Antibody Fv replacements against rubredoxin from Magnetococcus

Target, Magnetococcus rubredoxin: MGVWCCMSCEYEYDEEVGSTATGIVAGTDFDTLPKDWRCPVCGLSKEHFQSEDMLRGESPIELADADDEEIEF

Starting Fv, with heavy chain (HC) and light chain (LC) each numbered sequentially: VH: EVQLVESGGGLVQPGGSLRLSCAASGFTILGDGMHWVRQAPGKGLEWVARILALDNIIRYADSVKGRFTISADTSKNTAYLQMNSLRAEDTAVYYCAKLLFSESGISGFVWGQGTLVTVSS VL: DIQMTQSPSSLSASVGDRVTITCRASQDISVFGINRLAWYQQKPGKAPKLLIYWASSLESGVPSRFSGSGSGTDFTLTISSLQPEDFATYYCQQFLHPPRTFGQGTKVEIK

Predicted structure:
């Protein structure tokens, strides 16, 4: 369970809390939210969110599903 | 125009309690995070707590966890900081603040005038 | 949590001097090409006032003698020609992720 931060506004999706404003029950993983789910504050889509764990680990700039070499955070 | 007005500061003995208020105008606190930031005399700024009232998402600084409670009453457009088990090191001016943001992102805090809390025997 | 370190802690300068204050973050605070860094001015007995956001963007109503520069972890606030009203304490703040931590402050005093 983690926290996902909107990168445009201050909203946080906390997986332990869910989102009453958008009808999401507590314990719902961010990845399982509908693709058309939007930040209840600024209206941006899921792709504008980053996990807090990633942000705290100095997020790698160019990671994709085709990386077979050394990984940066 | 965004305005934030703190109240409720005063002199209190160690172990005592106070409740601070932050009345907001020029925006609705439902979607915006409300923050408390404190400044001890002659010292720098220390973030204390934040509430996102929309989904009741709350964070505290470690120094106040278990002693302070942040809350909001959206019908009064007001945030609160309930401070219990106060210590001398909690002596500070307490500012209410909110982050400014737009479609381009977060820019910074707008601040209230502050309210002084003195914890002394 | 991100540590923000300012230098110097204090300085003395004369009206007309160029003043430079630095701020270092304990990790890169840029994401999507935006440096998540603000600068504030605080005068005695007053709340902080936003000067610069996104490291280099000037807030509305702030005099053009204030400028910000830097990226990643190292940032600078510059006052090109110090005025009497600029004697204050200056703080940097990161807003990459919670908590939104502050530098310890730099006090600018008149010589």
């Amino acid at each position: 369970m983690g926290v996902w931060c909107c990168m445009s506004c201050e909203y946080e999706y906390d997986e332990e809390v869910g989102s009453t404003a958008t009808g999401i029950v507590a314990g719902t993983d961010f990845d399982t939210l509908p693709k058309d789910w939007r930040c209840p504050v600024c209206g941006l889509s899921k792709e504008h969110f980053q996990s807090e764990d990633m942000l705290r680990g100095e997020s790698p700039i160019e990671l994709a599903d085709a990386d077979d070499e050394e990984i940066e955070f | 125009e965004v305005q934030l007005v703190e109240s409720g500061g005063g002199l209190v003995q160690p172990g005592g309690s106070l409740r601070l208020s932050c009345a907001a105008s020029g925006f609705t606190i439902l979607g915006d995070g409300m923050h408390w930031v404190r400044q001890a005399p002659g010292k720098g700024l220390e973030w204390v707590a934040r509430i996102l009232a929309l989904d009741n998402i709350i964070r505290y600084a470690d120094s106040v966890k278990g002693r302070f409670t942040i809350s909001a009453d959206t019908s009064k457009n007001t945030a609160y900081l309930q401070m219990n088990s106060l210590r001398a090191e909690d002596t500070a001016v307490y500012y209410c603040a909110k982050l400014l943001f737009s479609e381009s992102g977060i820019s910074g805090f707008v601040w209230g005038q502050g309210t002084l809390v003195t914890v002394s025997s | 949590d991100i540590q923000m370190t300012q230098s110097p802690s204090s300085l003395s300068a004369s009206v007309g001097d160029r003043v430079t204050i630095t701020c270092r973050a304990s990790q890169d605070i840029s994401v999507f090409g935006i440096n998540r860094l603000a600068w504030y001015q605080q005068k005695p007995g007053k709340a902080p006032k936003l000067l610069i956001y996104w490291a280099s963007s000037l807030e509305s109503g702030v005099p053009s003698r204030f400028s910000g520069s830097g990226s990643g972890t190292d940032f600078t606030l510059t006052i090109s020609s110090l005025q009497p009203e600029d004697f204050a304490t200056y703080y940097c703040q990161q807003f990459l992720h919670p908590p939104r931590t502050f530098g310890q402050g730099t006090k600018v005093e008149i010589k």

All structures and binding effects here are computed estimates that only experiment could confirm.

In step 1, the HC I106→Y variant is predicted to bind on par with the baseline, the starting Fv. In CDR-H3, the isoleucine lies against target C9 and E10 and forms a backbone hydrogen bond with target S8. Tyrosine retains only the C9 contact, while HC I57 shifts onto target Y11 and E12, which may offset the loss. The baseline stays.

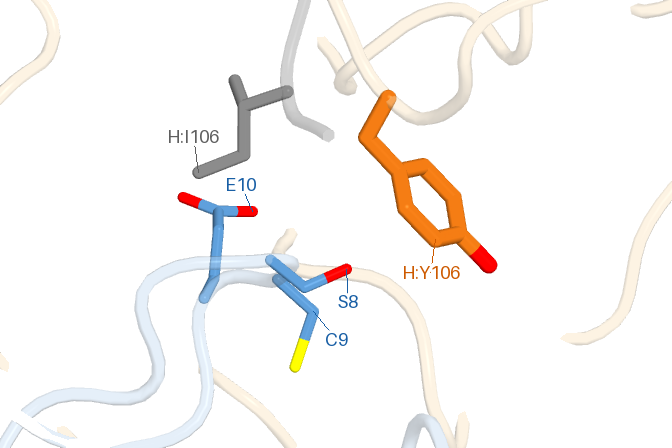
HC I106→Y beside target S8, C9 and E10, with the old side chain gray, the new one orange and target residues blue. Dashes in these pictures mark polar contacts in a single prediction; the discussion ignores those that don't recur across predictions.

Under the HC L52→R variant of step 2, interaction with the target is expected to be disfavoured. This CDR-H2 leucine rests on target E10, Y11 and E12. Arginine reaches E10 and V41 instead, and nearby HC L54 and HC D55 lose contacts with the target loops. Positive charge might seem suited to this acidic patch, but the longer side chain probably disturbs its neighbours. HC L52 is kept.

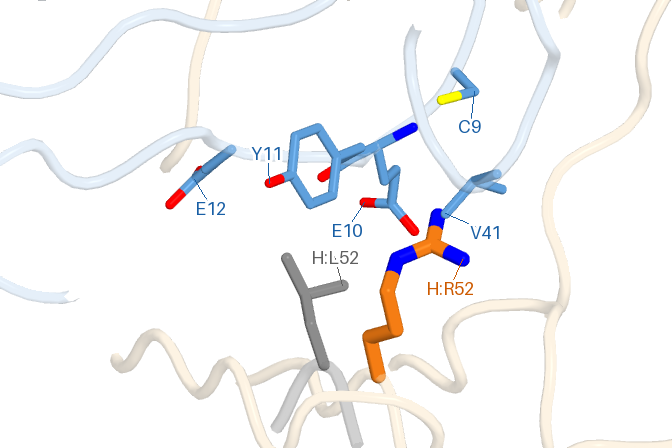
HC L52→R with target C9, E10, Y11, E12 and V41.

In step 3, HC G33→D is examined. Predicted binding is greatly diminished. The CDR-H1 glycine only grazes target E10, and the variant has no reliable modelled placement on the target. A carboxylate this close to E10 would plausibly repel it. The replacement is dropped.

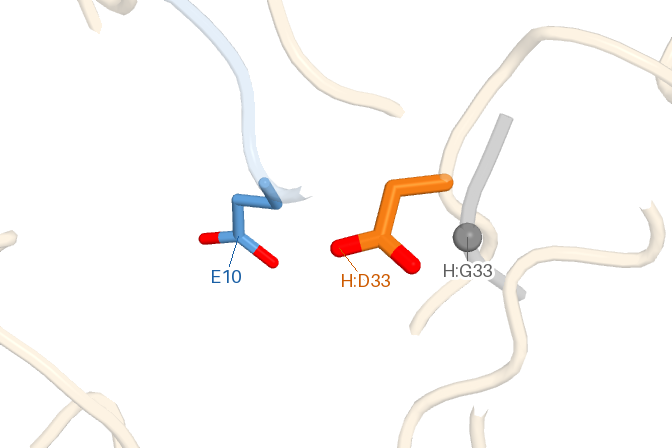
HC G33→D next to target E10.

As a result of LC Q27→K/H97→D in step 4, predicted affinity decreases. In CDR-L1, lysine trades the glutamine's hydrogen bond to the target L55 backbone for contact with target R56, itself positive. In CDR-L3, aspartate leaves the histidine's place on L55 and R56 and approaches the acidic target E52. LC D1 also loses its salt bridge to R56. Either replacement could be responsible, and neither is kept.

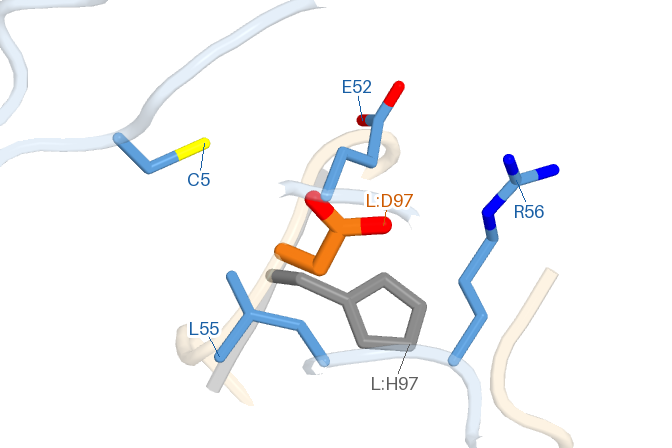
LC H97→D with target C5, E52, L55 and R56.

In step 5, the HC S104→G/G105→T variant is expected to bind more strongly than the baseline. Both positions lie in CDR-H3, where the serine has no lasting target contact and the glycine merely brushes target S8. The new threonine sits against S8 and hydrogen bonds to it, with the new glycine just in reach of the same residue. HC R50 also gains a salt bridge to target E10. A small hydroxyl-bearing side chain seems a good match for S8, although the glycine may help by letting the loop adjust. The pair becomes the baseline.

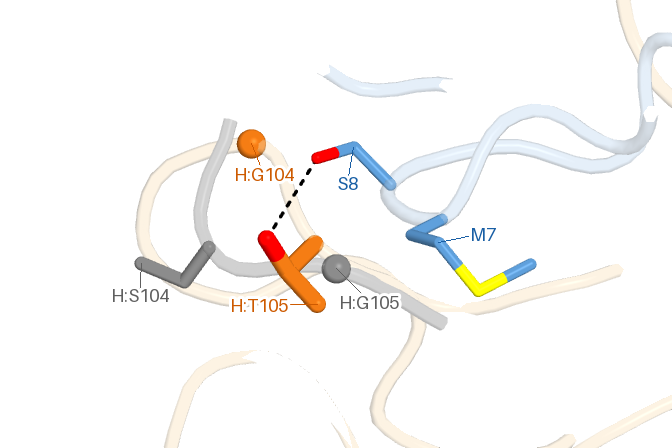
HC S104→G/G105→T beside target M7 and S8.

Under the LC V31→M/P98→E variant of step 6, the modelled interaction is strongly disfavoured. Methionine in CDR-L1 covers target M7 as valine does. Glutamate in CDR-L3 preserves the proline's backbone hydrogen bond to target R56 but brings negative charge near target E12, and HC H35 and HC R50 lose packing on target E10. Repulsion is the likelier cause, though the methionine is not tested alone. The baseline stands.

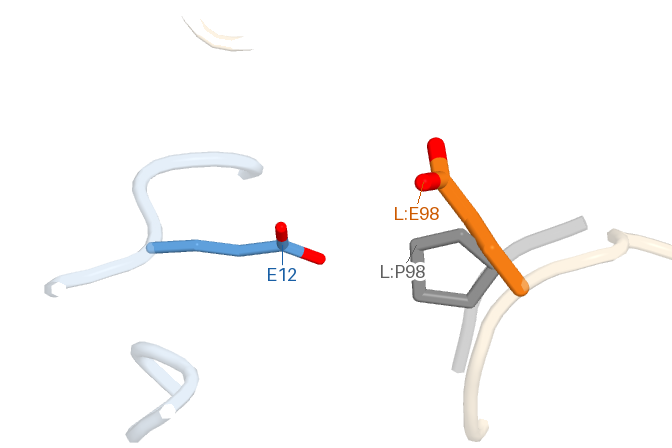
LC P98→E near target E12.

In step 7, HC R50→D/R59→Y is examined. Computed binding falls sharply. These CDR-H2 arginines form salt bridges, HC R50 with target E10 and E12, and HC R59 with target E12 and E52. Without them, no dependable complex is predicted. Removing both positive charges and adding a negative one probably leaves this acidic surface poorly matched. Both arginines stay.

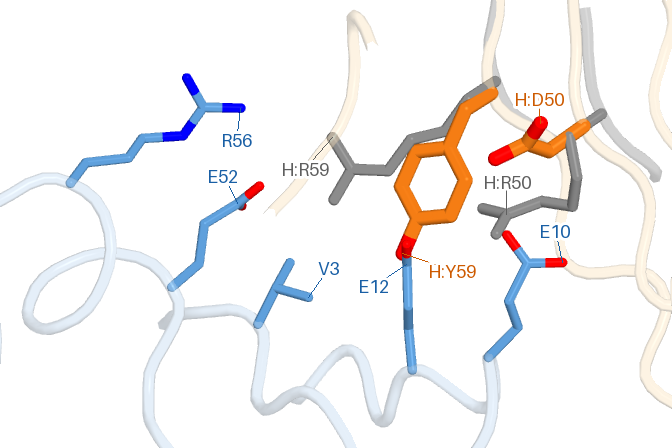
HC R50→D/R59→Y laid onto the earlier design's pose, with target V3, E10, E12, E52 and R56.

As a result of HC L99→N/LC P98→H in step 8, predicted affinity increases. In CDR-H3, leucine simply lies against target E10, whereas asparagine also hydrogen bonds to it. In CDR-L3, histidine maintains the backbone bond to target R56 without the negative charge that glutamate brings there. Polar groups plausibly suit the surroundings of the E10 carboxylate better than hydrocarbon does, but the two contributions cannot be separated. Both replacements enter the baseline.

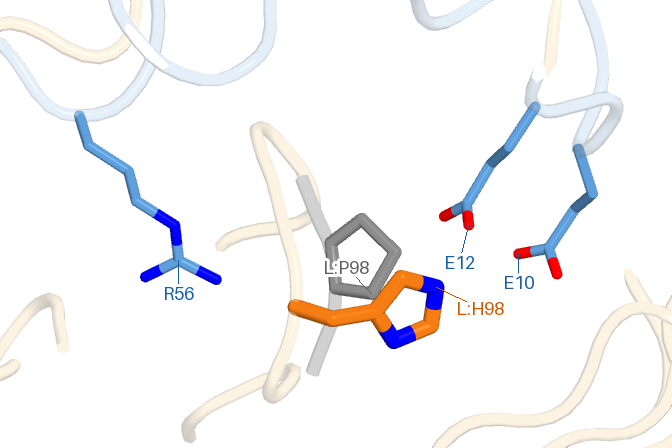
LC P98→H with target E10, E12 and R56.

In step 9, the HC G33→S/G104→N variant is predicted to bind about as well as the baseline. Serine turns the glycine's faint contact with target E10 into packing and a hydrogen bond, while asparagine, like the glycine before it, hardly reaches target S8. LC H98 gains a hydrogen bond to E10 and HC R50 loses packing there. HC position 33 apparently tolerates a small neutral side chain, but the added bonds bring no net gain. The pair is set aside.

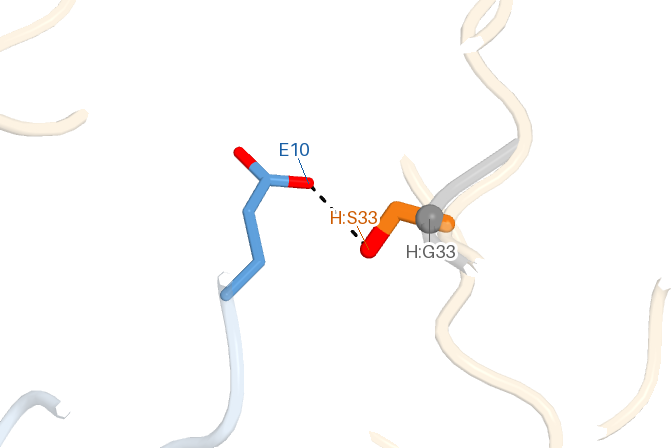
HC G33→S next to target E10.

Under the LC H97→D variant of step 10, the interaction is expected to be essentially unaffected. Histidine lies on target L55 and R56. Aspartate gives up L55 and forms a salt bridge with R56, but also sits near target E52, so the gain and costs may cancel. This points to LC Q27→K, or the combination, as the problem in step 4, although the baseline has changed since. The histidine stays.

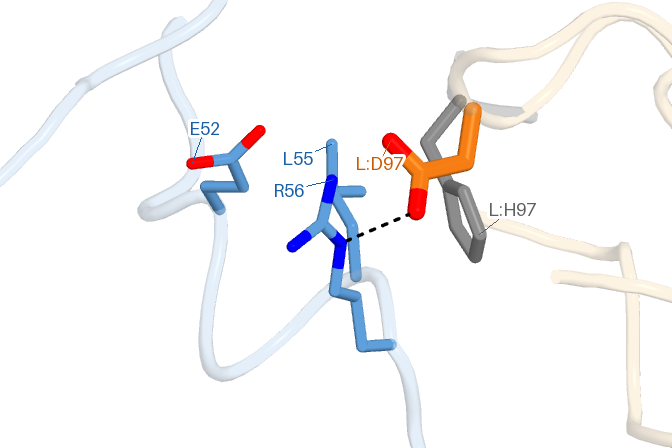
LC H97→D among target E52, L55 and R56.

In step 11, HC R59→L/T105→S is examined. Predicted binding is much reduced. Serine preserves the threonine's hydrogen bond and packing with target S8. Leucine, however, scarcely reaches target E12 and cannot replace the arginine's salt bridges to E12 and E52, and other CDR-H2 contacts with target Y11, A21 and V41 disappear. The lost charge is the more plausible cause, consistent with step 7, though neither step isolates it. The baseline is retained.

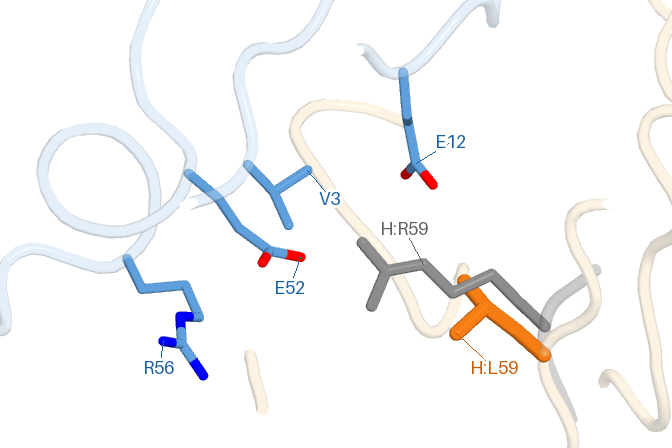
HC R59→L with target V3, E12, E52 and R56.

As a result of HC I57→D in step 12, computed affinity drops steeply. This CDR-H2 isoleucine covers target Y11 and E12. Aspartate loses that packing and sets its charge near E12, and the Fv shifts on the target. Repulsion and lost nonpolar contact probably both contribute. The replacement is discarded.

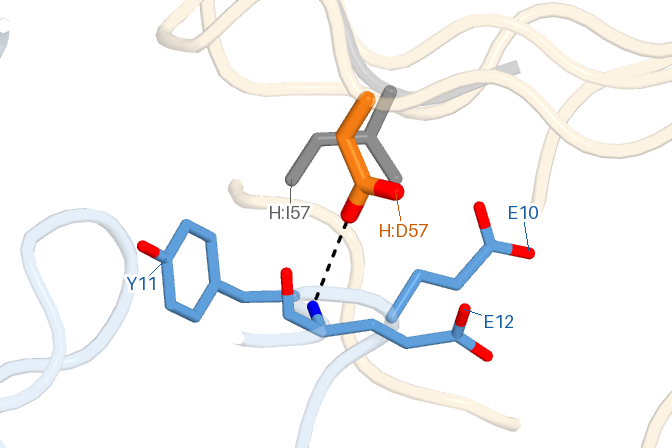
HC I57→D beside target E10, Y11 and E12.

In step 13, the HC G31→H/L52→P variant is expected to bind far more weakly than the baseline. The Fv adopts a different pose. In CDR-H1, where glycine skims target V41, the histidine's backbone now hydrogen bonds to target R38. Proline keeps the leucine's contact with V41 but loses target Y11, and its rigid ring may reshape CDR-H2. As with arginine, a replacement of HC L52 comes with loss of its Y11 contact, though the histidine may share the blame. Neither is carried forward.

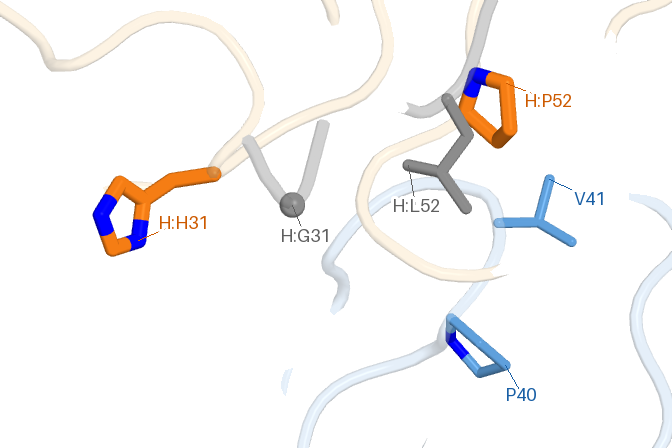
HC G31→H/L52→P with target P40 and V41, the old binder laid onto the new pose.

Under the LC H97→L variant of step 14, the modelled interaction is favoured. Leucine lies on the same helical target residues as histidine, L55 and R56, so the contacts alone do not explain the gain. A nonpolar side chain may fit better against L55 and the aliphatic stretch of R56, which would agree with the charged aspartate offering no advantage. This variant becomes the baseline.

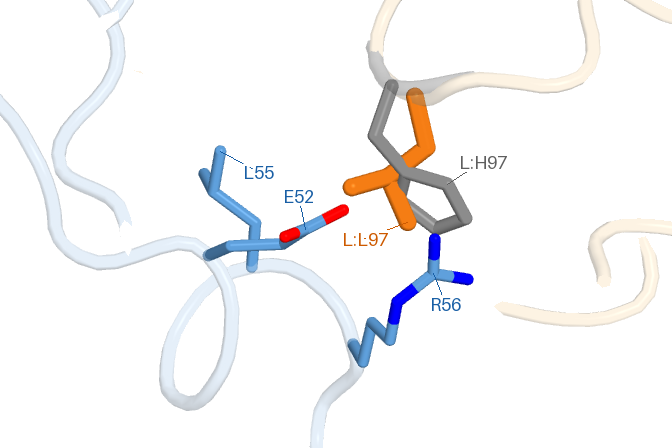
LC H97→L among target E52, L55 and R56.

In step 15, HC D55→N/I106→A is examined. Predicted binding is diminished. The CDR-H2 aspartate hydrogen bonds to target Y11 and S19 and to the backbone of target T20 and A21, while asparagine makes only glancing contacts. A carboxylate probably suits this cluster of hydrogen bond donors better than an amide. Alanine retains the backbone bond to target S8 but loses the isoleucine's packing on S8, C9 and E10. Since tyrosine sheds part of that packing without penalty, the aspartate may be the greater loss. The baseline is unchanged.

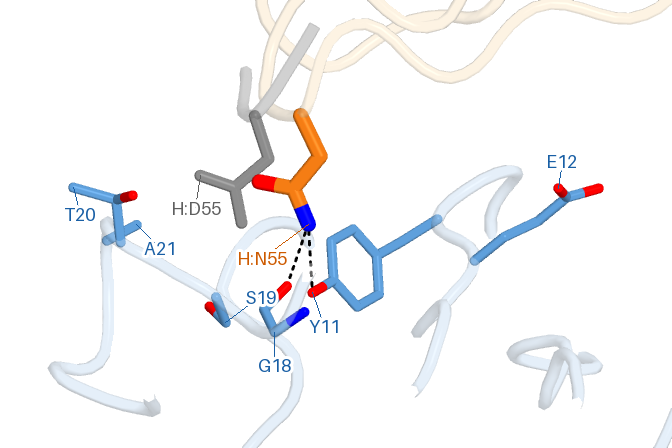
HC D55→N with target Y11, E12, G18, S19, T20 and A21.

As a result of HC G33→D/LC L96→P in step 16, expected affinity decreases greatly. Aspartate places negative charge beside target E10, which glycine only grazes. In CDR-L3, proline replaces the leucine's packing on target L55 with marginal contact to L55 and M7. The aspartate is already very damaging alone in step 3, so the proline's share remains unclear. Both are dropped.

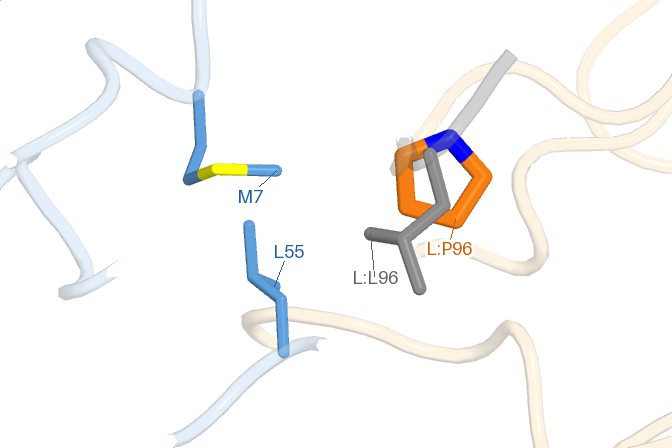
LC L96→P near target M7 and L55.

In step 17, the HC I57→Y/LC F32→P variant is predicted to bind more weakly than the baseline. Tyrosine extends the isoleucine's contact with target Y11 and E12 to Y13, D14 and V17, and hydrogen bonds to Y11 and the backbone of D14 and G18. In CDR-L1, proline keeps target M7 but loses the phenylalanine's contact with target H48, and LC V31 comes off M7. Disruption of this loop may outweigh the tyrosine's wider contact, but the tyrosine's own effect is unknown. The baseline stays.

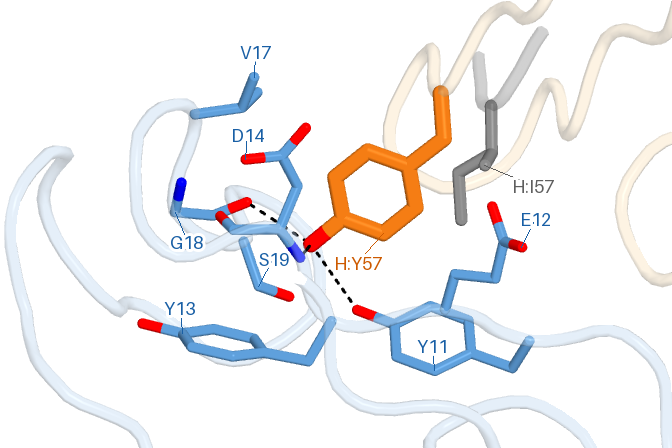
HC I57→Y with target Y11, E12, Y13, D14, V17, G18 and S19.

The best design overall is that of step 14, carrying HC L99→N/S104→G/G105→T and LC H97→L/P98→H. It is predicted to bind far better than the starting Fv, with a confidently modelled interface.

Final sequence: VH: EVQLVESGGGLVQPGGSLRLSCAASGFTILGDGMHWVRQAPGKGLEWVARILALDNIIRYADSVKGRFTISADTSKNTAYLQMNSLRAEDTAVYYCAKNLFSEGTISGFVWGQGTLVTVSS VL: DIQMTQSPSSLSASVGDRVTITCRASQDISVFGINRLAWYQQKPGKAPKLLIYWASSLESGVPSRFSGSGSGTDFTLTISSLQPEDFATYYCQQFLLHPRTFGQGTKVEIK

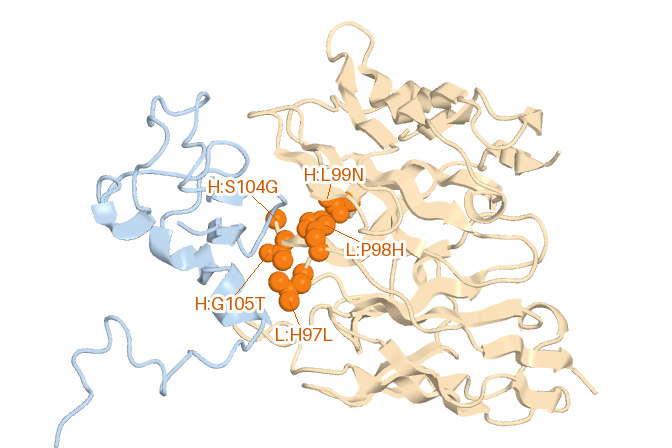
The whole final complex, with the target pale blue, the binder pale orange and side chains that differ from the start as orange spheres.

The predictions favour a binder that meets the acidic target residues E10, E12 and E52 with positive and polar side chains. HC R50, HC R59 and LC R100 supply the salt bridges, with HC H35 and HC N99 also beside E10. The favoured place for an acid is HC D55, which faces hydrogen bond donors at target Y11 and S19 to A21. Around it, the aliphatic HC L52, L54 and I57 together cover target Y11, A21, P40 and V41.

At target S8 and C9, the predictions favour the hydroxyl-bearing HC T105, adopted together with HC G104, alongside packing from HC F101 and I106. On the light chain they favour nonpolar side chains, with LC V31 and F32 on target M7 and LC L96 and L97 on target L55, while the backbone of LC H98 bonds to target R56.

They argue against acids at HC 33 and HC 57, and against arginine at HC 52. On the weaker evidence of paired replacements, they also disfavour acids at HC 50 and LC 98, loss of HC R59 or HC D55, lysine at LC 27, and prolines at HC 52, LC 32 or LC 96. Extra hydrogen bonds or salt bridges do not by themselves ensure better predicted binding.